Shaping an antibody against a bacterial DNA polymerase

The site on this target poses a problem of mixed chemistry. Leucines and other nonpolar side chains, which favor burial, lie close to aspartates and glutamates, which are costly to strip of water unless they find a partner. A binder has to accommodate both.

The target is a DNA polymerase from Alicyclobacillaceae, possibly just one domain of it: MNQKILDKRYRIYDIAKKYEAKNIRIFGSQLRGSERQNSDIDLIVEFGEPNLLDRIRMKHDLEEELGMSVDLLTDDSLHPLLRDEILSEAKPL

The starting binder is an antibody Fv with heavy and light variable domains: VH: EVQLVESGGSVVQPGRALRLSCAASGITSGLSAMYWVRQAPGKGLEWLGVIPLGTGKIYYADSVKGRFTISRDNSKNTLYLQMNSLRIEDTAVYYCAKFSLTFGTERTLSDVWGQGTTVTVSS VL: QSVLTQPRSVSGSPGQSVTISCTGTSSDFGDLDYVSWYQQHPGKAPKFMIYDVSKRPSGVPDRFSGSKSGNTASLIISGLQAEDEADYYCSSVTQEPTMVFGGGTQLTVL

Folding the sequences together gives this model.
């Protein structure tokens, strides 16, 4: 896992709490620590209630905090052909 | 660049079995699944099933569930379709495809297809 | 048989635009969020043209675009060229998952 992301995990938790998001998981290149610089941060979260505006706001707050692009996903927004593989690779933050 | 080559298509009698192979070359830096699609003469595309290249379940179309089996040999980078109890309506060109999620500045998808192998089921 | 409905054929003249529709049900497809489009020339394998409704894979010209409204996805081909004459298939993925294809649309360039 990218150490910069790990070092900021409690800030990420604080932002997630603001939007009532739970079960924050990371996958993709930032988890593997092997990809190129400037890669997106791929996060999977659970929301209590569907709220598109809160997802957009949370994404922006995370991008400001991390200085990186963030893909903010939920389990059911993952591509169905790859969902099992993504979920099996994803790790709790 | 990913390339896929199917093989094993032939003319067979109803009730027989046949195994198709799909040799994959090239490497992607991401998560992938491979799948089979068939196309009967003059007809459209029909998905048959998918296998993730990592952890996950194999899924089948209802039309072939119980008769067809998808498997892989990772050491040979080869996908297989085992077709049992073949019927005349299984006559088609069979394609393999690789669906890949690539990580970078933005997540991108690729979907690469082979050229197909022809199966004819006739008596 | 197919749960994704496409017109059997469409036609257009060089330089014009054509639209190919793909209609399904939202209960099976998560509101058509994973619609892809494929181009198939006679005797050839399908080619991946559009994914996730509107995104183009590398190497696909920007005259190919996609959109959706409700349960209908659309492939738009602008600046029509003779080489665009082909069959076009939409596809989507259910949450089980299963992948489904439309019946295909034959595009003729006149």
């Amino acid at each position: 896992m990218n150490q910069k992301i790990l070092d900021k995990r409690y800030r990420i938790y604080d932002i997630a709490k603001k939007y009532e998001a739970k079960n924050i998981r990371i996958f993709g290149s930032q988890l593997r620590g092997s990809e190129r610089q400037n890669s997106d941060i791929d996060l999977i979260v659970e929301f209590g209630e569907p709220n598109l505006l809160d997802r957009i706001r949370m994404k922006h707050d995370l991008e400001e905090e991390l200085g990186m692009s963030v893909d903010l996903l939920t389990d059911d927004s993952l591509h169905p052909l790859l969902r099992d593989e993504i979920l099996s690779e994803a790790k709790p933050l | 660049e990913v390339q896929l080559v199917e093989s094993g298509g032939s003319v067979v009698q109803p009730g027989r079995a046949l195994r198709l192979s799909c040799a994959a070359s090239g490497i992607t830096s991401g998560l992938s699944a491979m799948y089979w699609v068939r196309q009967a003469p003059g007809k459209g595309l029909e998905w048959l099933g998918v296998i993730p290249l990592g952890t996950g379940k194999i899924y089948y179309a209802d039309s072939v569930k119980g008769r067809f089996t998808i498997s892989r040999d990772n050491s040979k980078n080869t996908l297989y379709l085992q077709m049992n109890s073949l019927r005349i309506e299984d006559t088609a060109v069979y394609y393999c495809a690789k669906f890949s999620l690539t990580f970078g500045t933005e997540r991108t998808l690729s979907d690469v297809w082979g050229q197909g192998t022809t199966v004819t089921v006739s008596s | 048989q197919s749960v994704l409905t496409q017109p059997r054929s469409v036609s257009g003249s060089p330089g014009q635009s054509v639209t190919i529709s793909c209609t399904g049900t939202s209960s099976d497809f998560g509101d058509l969020d994973y619609v892809s489009w494929y181009q198939q020339h006679p005797g050839k394998a399908p080619k991946f043209m559009i994914y996730d409704v509107s995104k183009r894979p590398s190497g696909v010209p920007d005259r190919f675009s996609g959109s959706k409204s409700g349960n209908t996805a659309s492939l738009i081909i602008s600046g029509l060229q003779a080489e665009d004459e082909a069959d076009y298939y939409c596809s989507s993925v259910t949450q089980e998952p299963t992948m489904v294809f439309g019946g295909g649309t034959q595009l003729t360039v006149l």

Residues are numbered sequentially along each chain. Binder residues are labelled heavy or light, and unlabelled residues belong to the target. Every structure and binding effect here comes from computation, not experiment. Each round modifies the parent sequence, meaning the best design so far, and is compared with it.

Round 1 combines heavy T55S and heavy R107E. Heavy T55, in CDR-H2, rests against S88, while heavy R107, in CDR-H3, forms salt bridges with D42 and D71. Our model suggests that the pair hinders recognition of the target, so the parent sequence stays. The variant has no reliably modelled pose. Putting a negative charge beside two aspartates is a likely cause, though the two substitutions cannot be separated.

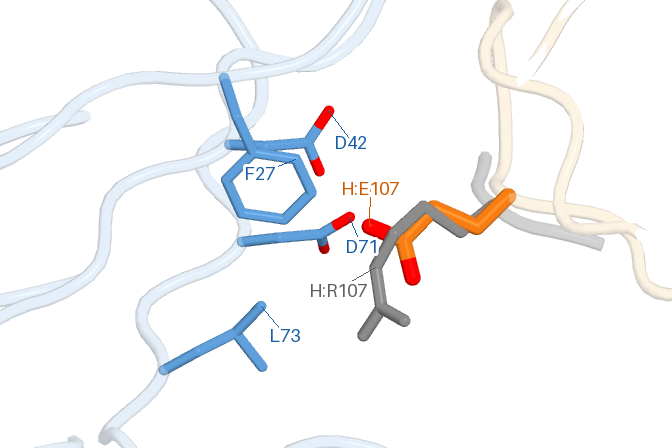
Heavy R107E near F27, D42, D71 and L73, with the old side chain gray, the new one orange and target residues blue. These views use one predicted model apiece and draw its polar contacts as dashes; the text follows the consensus of the predictions, so the two can differ.

Round 2 pairs heavy G54S with heavy F99D. Heavy G54 makes a backbone hydrogen bond to E85, and heavy F99, in CDR-H3, lies against H79, L81 and L82. With these substitutions, the binder is predicted to grip the target far worse, and both are dropped. Again, no dependable pose emerges. Burying a carboxylate against leucines should be costly, but serine could also disturb a loop shape that needs glycine.

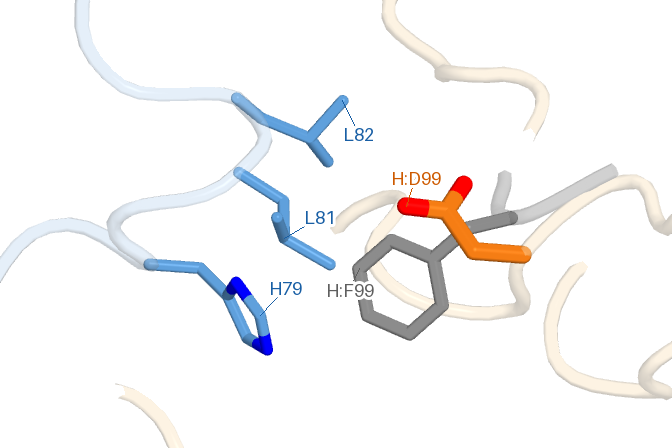
Heavy F99D beside H79, L81 and L82, overlaid on the parent sequence's pose.

Round 3 tries heavy G104D in CDR-H3, where the glycine only grazes S39. The variant shows essentially unchanged predicted binding and is not kept. The aspartate brushes S29 and S39, apparently finding room but no strong partner.

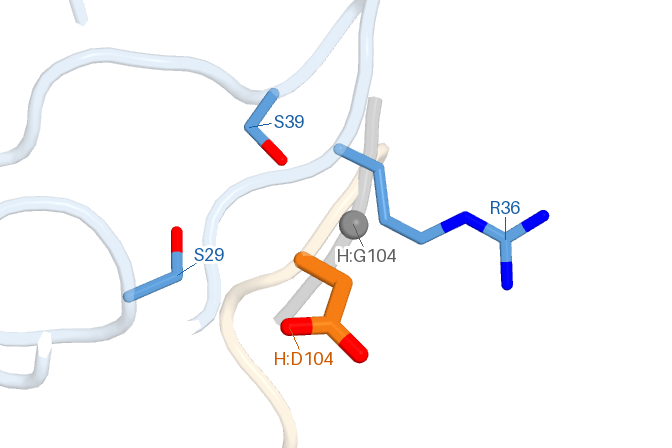
Heavy G104D with S29, R36 and S39.

Round 4 tries light Y34F in CDR-L1. The tyrosine hydrogen-bonds to the backbone of S77 and L78 and leans on H79 and P80. The computed effect on binding is favorable, and the variant becomes the parent sequence. Phenylalanine packs against all four residues, and heavy T55 gains a backbone hydrogen bond to E85. Perhaps the hydroxyl's bonds do not repay the cost of removing it from water, and the bare ring settles more closely against the loop.

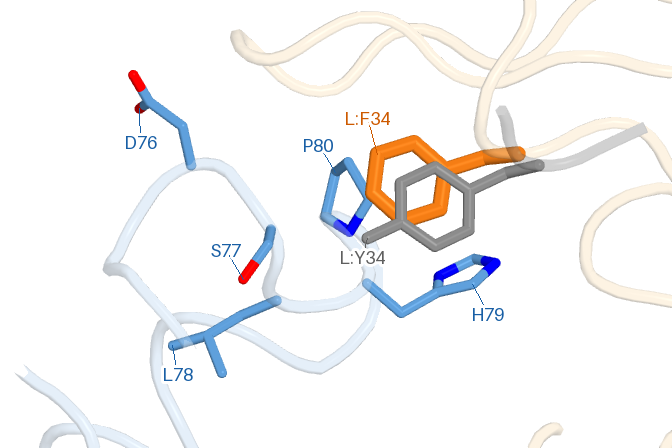
Light Y34F beside D76, S77, L78, H79 and P80.

Round 5 tries heavy L53Y in CDR-H2, where the leucine has only slight contact with E85. Our model suggests that this hinders recognition, and leucine is retained. Heavy Y53 makes a backbone hydrogen bond to E85, but heavy T55 loses its own. The larger ring may shift the loop, exchanging one bond for another, though that exchange alone does not explain the decline.

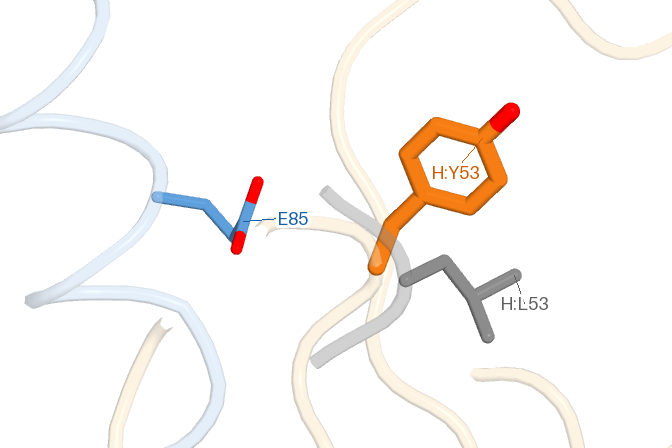
Heavy L53Y next to E85.

Round 6 tries heavy F99H, replacing the ring that covers H79, L81 and L82. With histidine here, the binder is expected to grip the target worse, so the parent sequence stands. Only the L81 contact survives. A polar ring is probably a poor cover for the leucine pair, which agrees with the aspartate result in round 2.

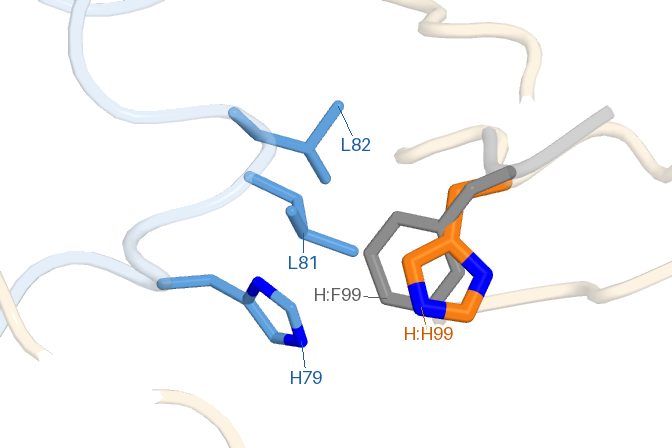
Heavy F99H with H79, L81 and L82.

Round 7 tries heavy T105I in CDR-H3. The threonine touches N38 and shares a backbone-to-backbone hydrogen bond with D40. The variant shows about the same predicted binding and is set aside. Isoleucine preserves both interactions, and heavy G56 adds a backbone hydrogen bond to E85 without evident benefit. Position 105 seems to work mainly through its backbone, which both residues supply.

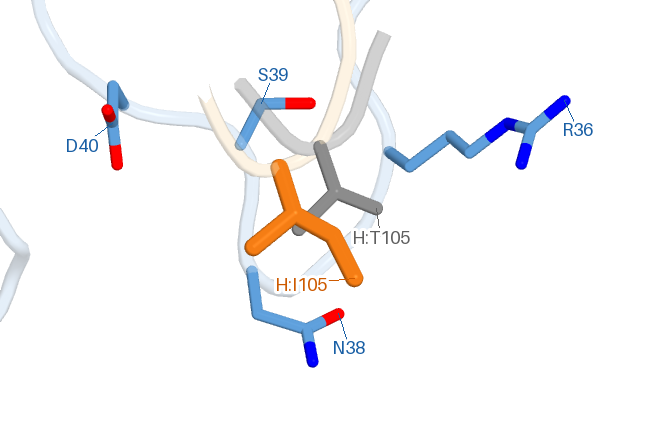
Heavy T105I near R36, N38, S39 and D40.

Round 8 tries heavy Y59L in CDR-H2, where the tyrosine hydrogen-bonds to D84. The computed verdict on binding is strongly unfavorable, and tyrosine stays. The model cannot place this variant with confidence. Leucine has neither a flat ring nor a polar group to offer the aspartate, and either loss could matter.

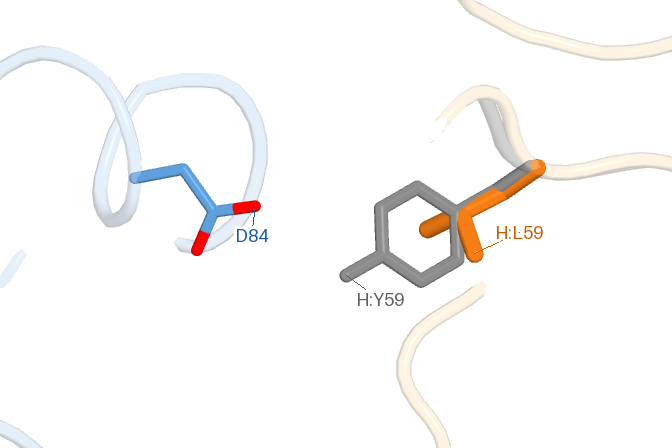
Heavy Y59L beside D84, overlaid on the parent sequence's pose.

Round 9 tries heavy S29T in CDR-H1, where the serine just reaches R32. Our model suggests that this hardly affects recognition, and the parent sequence is unchanged. Threonine makes no lasting contact, so the original touch probably contributes little.

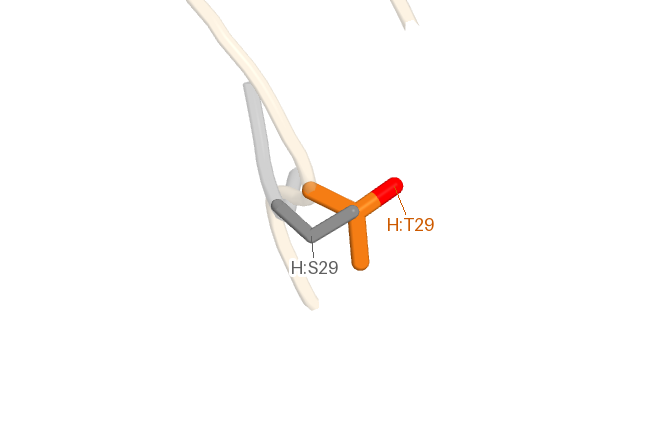
Heavy S29T, with no target residue close enough to be drawn.

Round 10 tries heavy T55H, at a residue whose backbone now hydrogen-bonds to E85. With this substitution, the binder is predicted to grip about as well as before, and it is not adopted. Histidine gives up that bond and rests on S88 instead, so the loss and gain may roughly cancel.

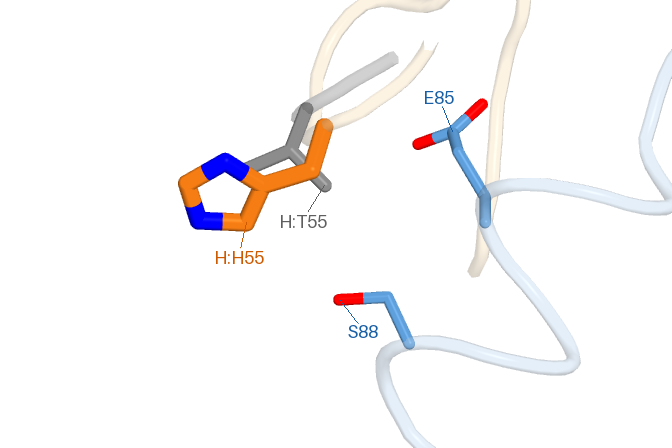
Heavy T55H with E85 and S88.

Round 11 tries heavy P52S in CDR-H2, where the proline sits against E85. The variant shows improved predicted binding and becomes the parent sequence. Serine keeps the E85 contact, and heavy K57 now lies against D84. Removing proline's backbone constraint may let the loop fit these acidic residues more closely.

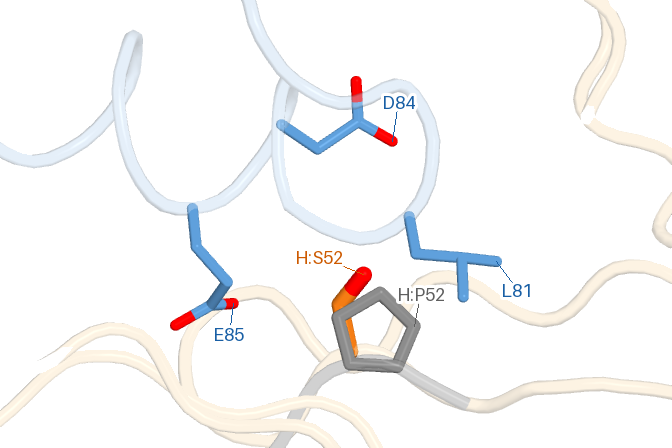
Heavy P52S near L81, D84 and E85.

Round 12 tries heavy Y59H, again replacing the hydrogen-bond partner of D84. The computed effect on binding is about neutral, so tyrosine remains. Histidine only skims D84, which suggests that the hydrogen bond itself is dispensable, at least in this parent sequence. Set beside leucine in round 8, the result points to a preference for a polar aromatic ring.

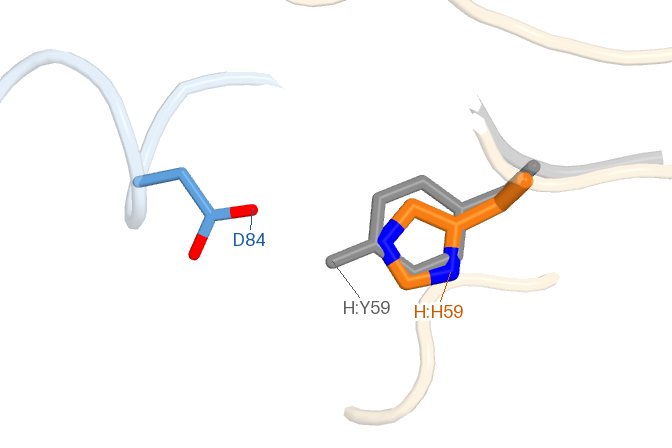
Heavy Y59H next to D84.

Round 13 combines heavy T55K and heavy G104I. In the current parent sequence, heavy T55 packs against D84 and E85 and bonds to E85 through its backbone, while the backbone of heavy G104 bonds to S39. Our model suggests that the pair greatly hinders recognition, and it is discarded. Both backbone bonds persist, and heavy S52 gains a hydrogen bond to E85. However, the lysine packs on S88 instead of the acidic pair, and heavy R107 loses its packing against F27 and D42. The branched isoleucine may distort CDR-H3, or the lysine may fit CDR-H2 poorly despite the nearby negative charges. This round cannot tell which.

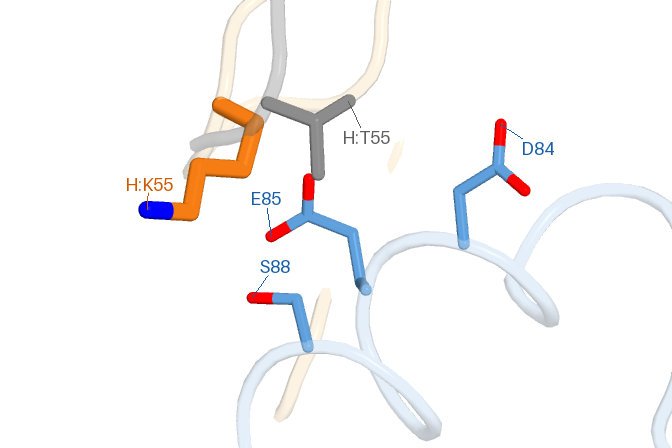
Heavy T55K with D84, E85 and S88.

Round 14 pairs heavy T55V with heavy F99L. The threonine contacts D84 and E85, and the phenylalanine covers H79, L81 and L82. With these substitutions, the binder is predicted to grip the target better, and both enter the parent sequence. Valine, similar in shape to threonine, keeps the packing and the backbone bond to E85. Leucine lets go of H79 but holds L81 and L82, and heavy S52 gains a hydrogen bond to E85. Neither substitution can claim the improvement alone. Still, the aspartate, histidine and leucine variants together suggest that heavy position 99 needs nonpolar character more than a ring.

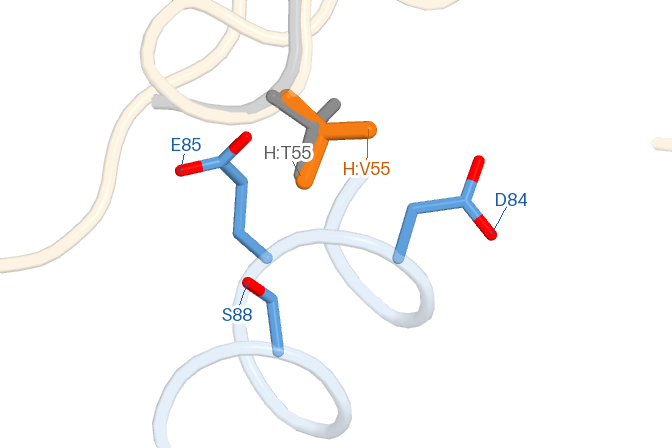
Heavy T55V beside D84, E85 and S88.

Round 15 combines heavy F103G and light P57A. Heavy F103, in CDR-H3, spreads over F27, G28, S29 and R32, whereas light P57, in CDR-L2, has no stable target contact. The variant shows reduced predicted binding, and the parent sequence is retained. Glycine only grazes R32, and heavy G104 loses its bond to S39, although heavy R107 picks up contact with L73. Light A57 also stays clear of the target. Loss of the ring is the likelier cause, but an indirect effect from the light chain cannot be excluded.

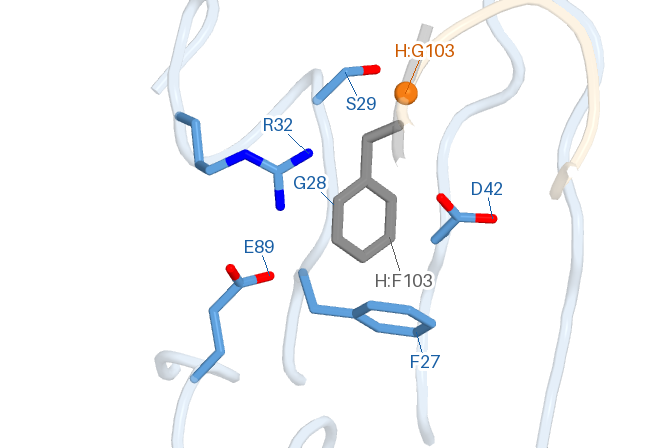
Heavy F103G near F27, G28, S29, R32, D42 and E89.

The best design overall comes from round 14 and carries light Y34F with heavy P52S, T55V and F99L. Its interface is modelled with confidence, and its predicted binding is far better than that of the starting antibody.

Its sequence is: VH: EVQLVESGGSVVQPGRALRLSCAASGITSGLSAMYWVRQAPGKGLEWLGVISLGVGKIYYADSVKGRFTISRDNSKNTLYLQMNSLRIEDTAVYYCAKLSLTFGTERTLSDVWGQGTTVTVSS VL: QSVLTQPRSVSGSPGQSVTISCTGTSSDFGDLDFVSWYQQHPGKAPKFMIYDVSKRPSGVPDRFSGSKSGNTASLIISGLQAEDEADYYCSSVTQEPTMVFGGGTQLTVL

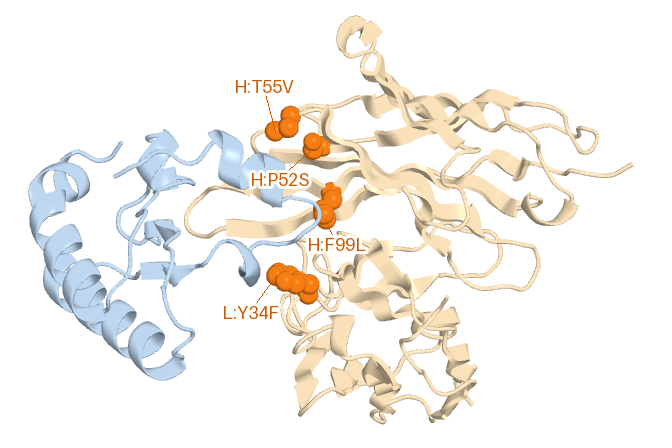
The final complex, with the target pale blue, the binder pale orange and side chains that differ from the start as orange spheres.

For this target, the predictions favor nonpolar cover over the stretch from S77 to L82, supplied by light F34 and heavy L99. Heavy V50 and light V93 and P97 join them, heavy L31 and L101 cover I86, and light Q95 bonds to D76 and R83, though none of these supporting positions is varied here. Beside D84 and E85, the favored arrangement has serine at heavy 52, a compact valine at heavy 55, backbone bonds from heavy 54 and 55, and a polar aromatic ring at heavy 59. Elsewhere in CDR-H3, paired substitutions suggest keeping the ring of heavy F103 over F27 through R32 and the positive charge of heavy R107 at D42 and D71, while heavy 104 and 105 contribute backbone bonds.

The predictions argue against polar or charged residues at heavy 99, tyrosine at heavy 53 and leucine at heavy 59. Less certainly, they also disfavor an acid at heavy 107, glycine at heavy 103, and lysine at heavy 55 together with isoleucine at heavy 104.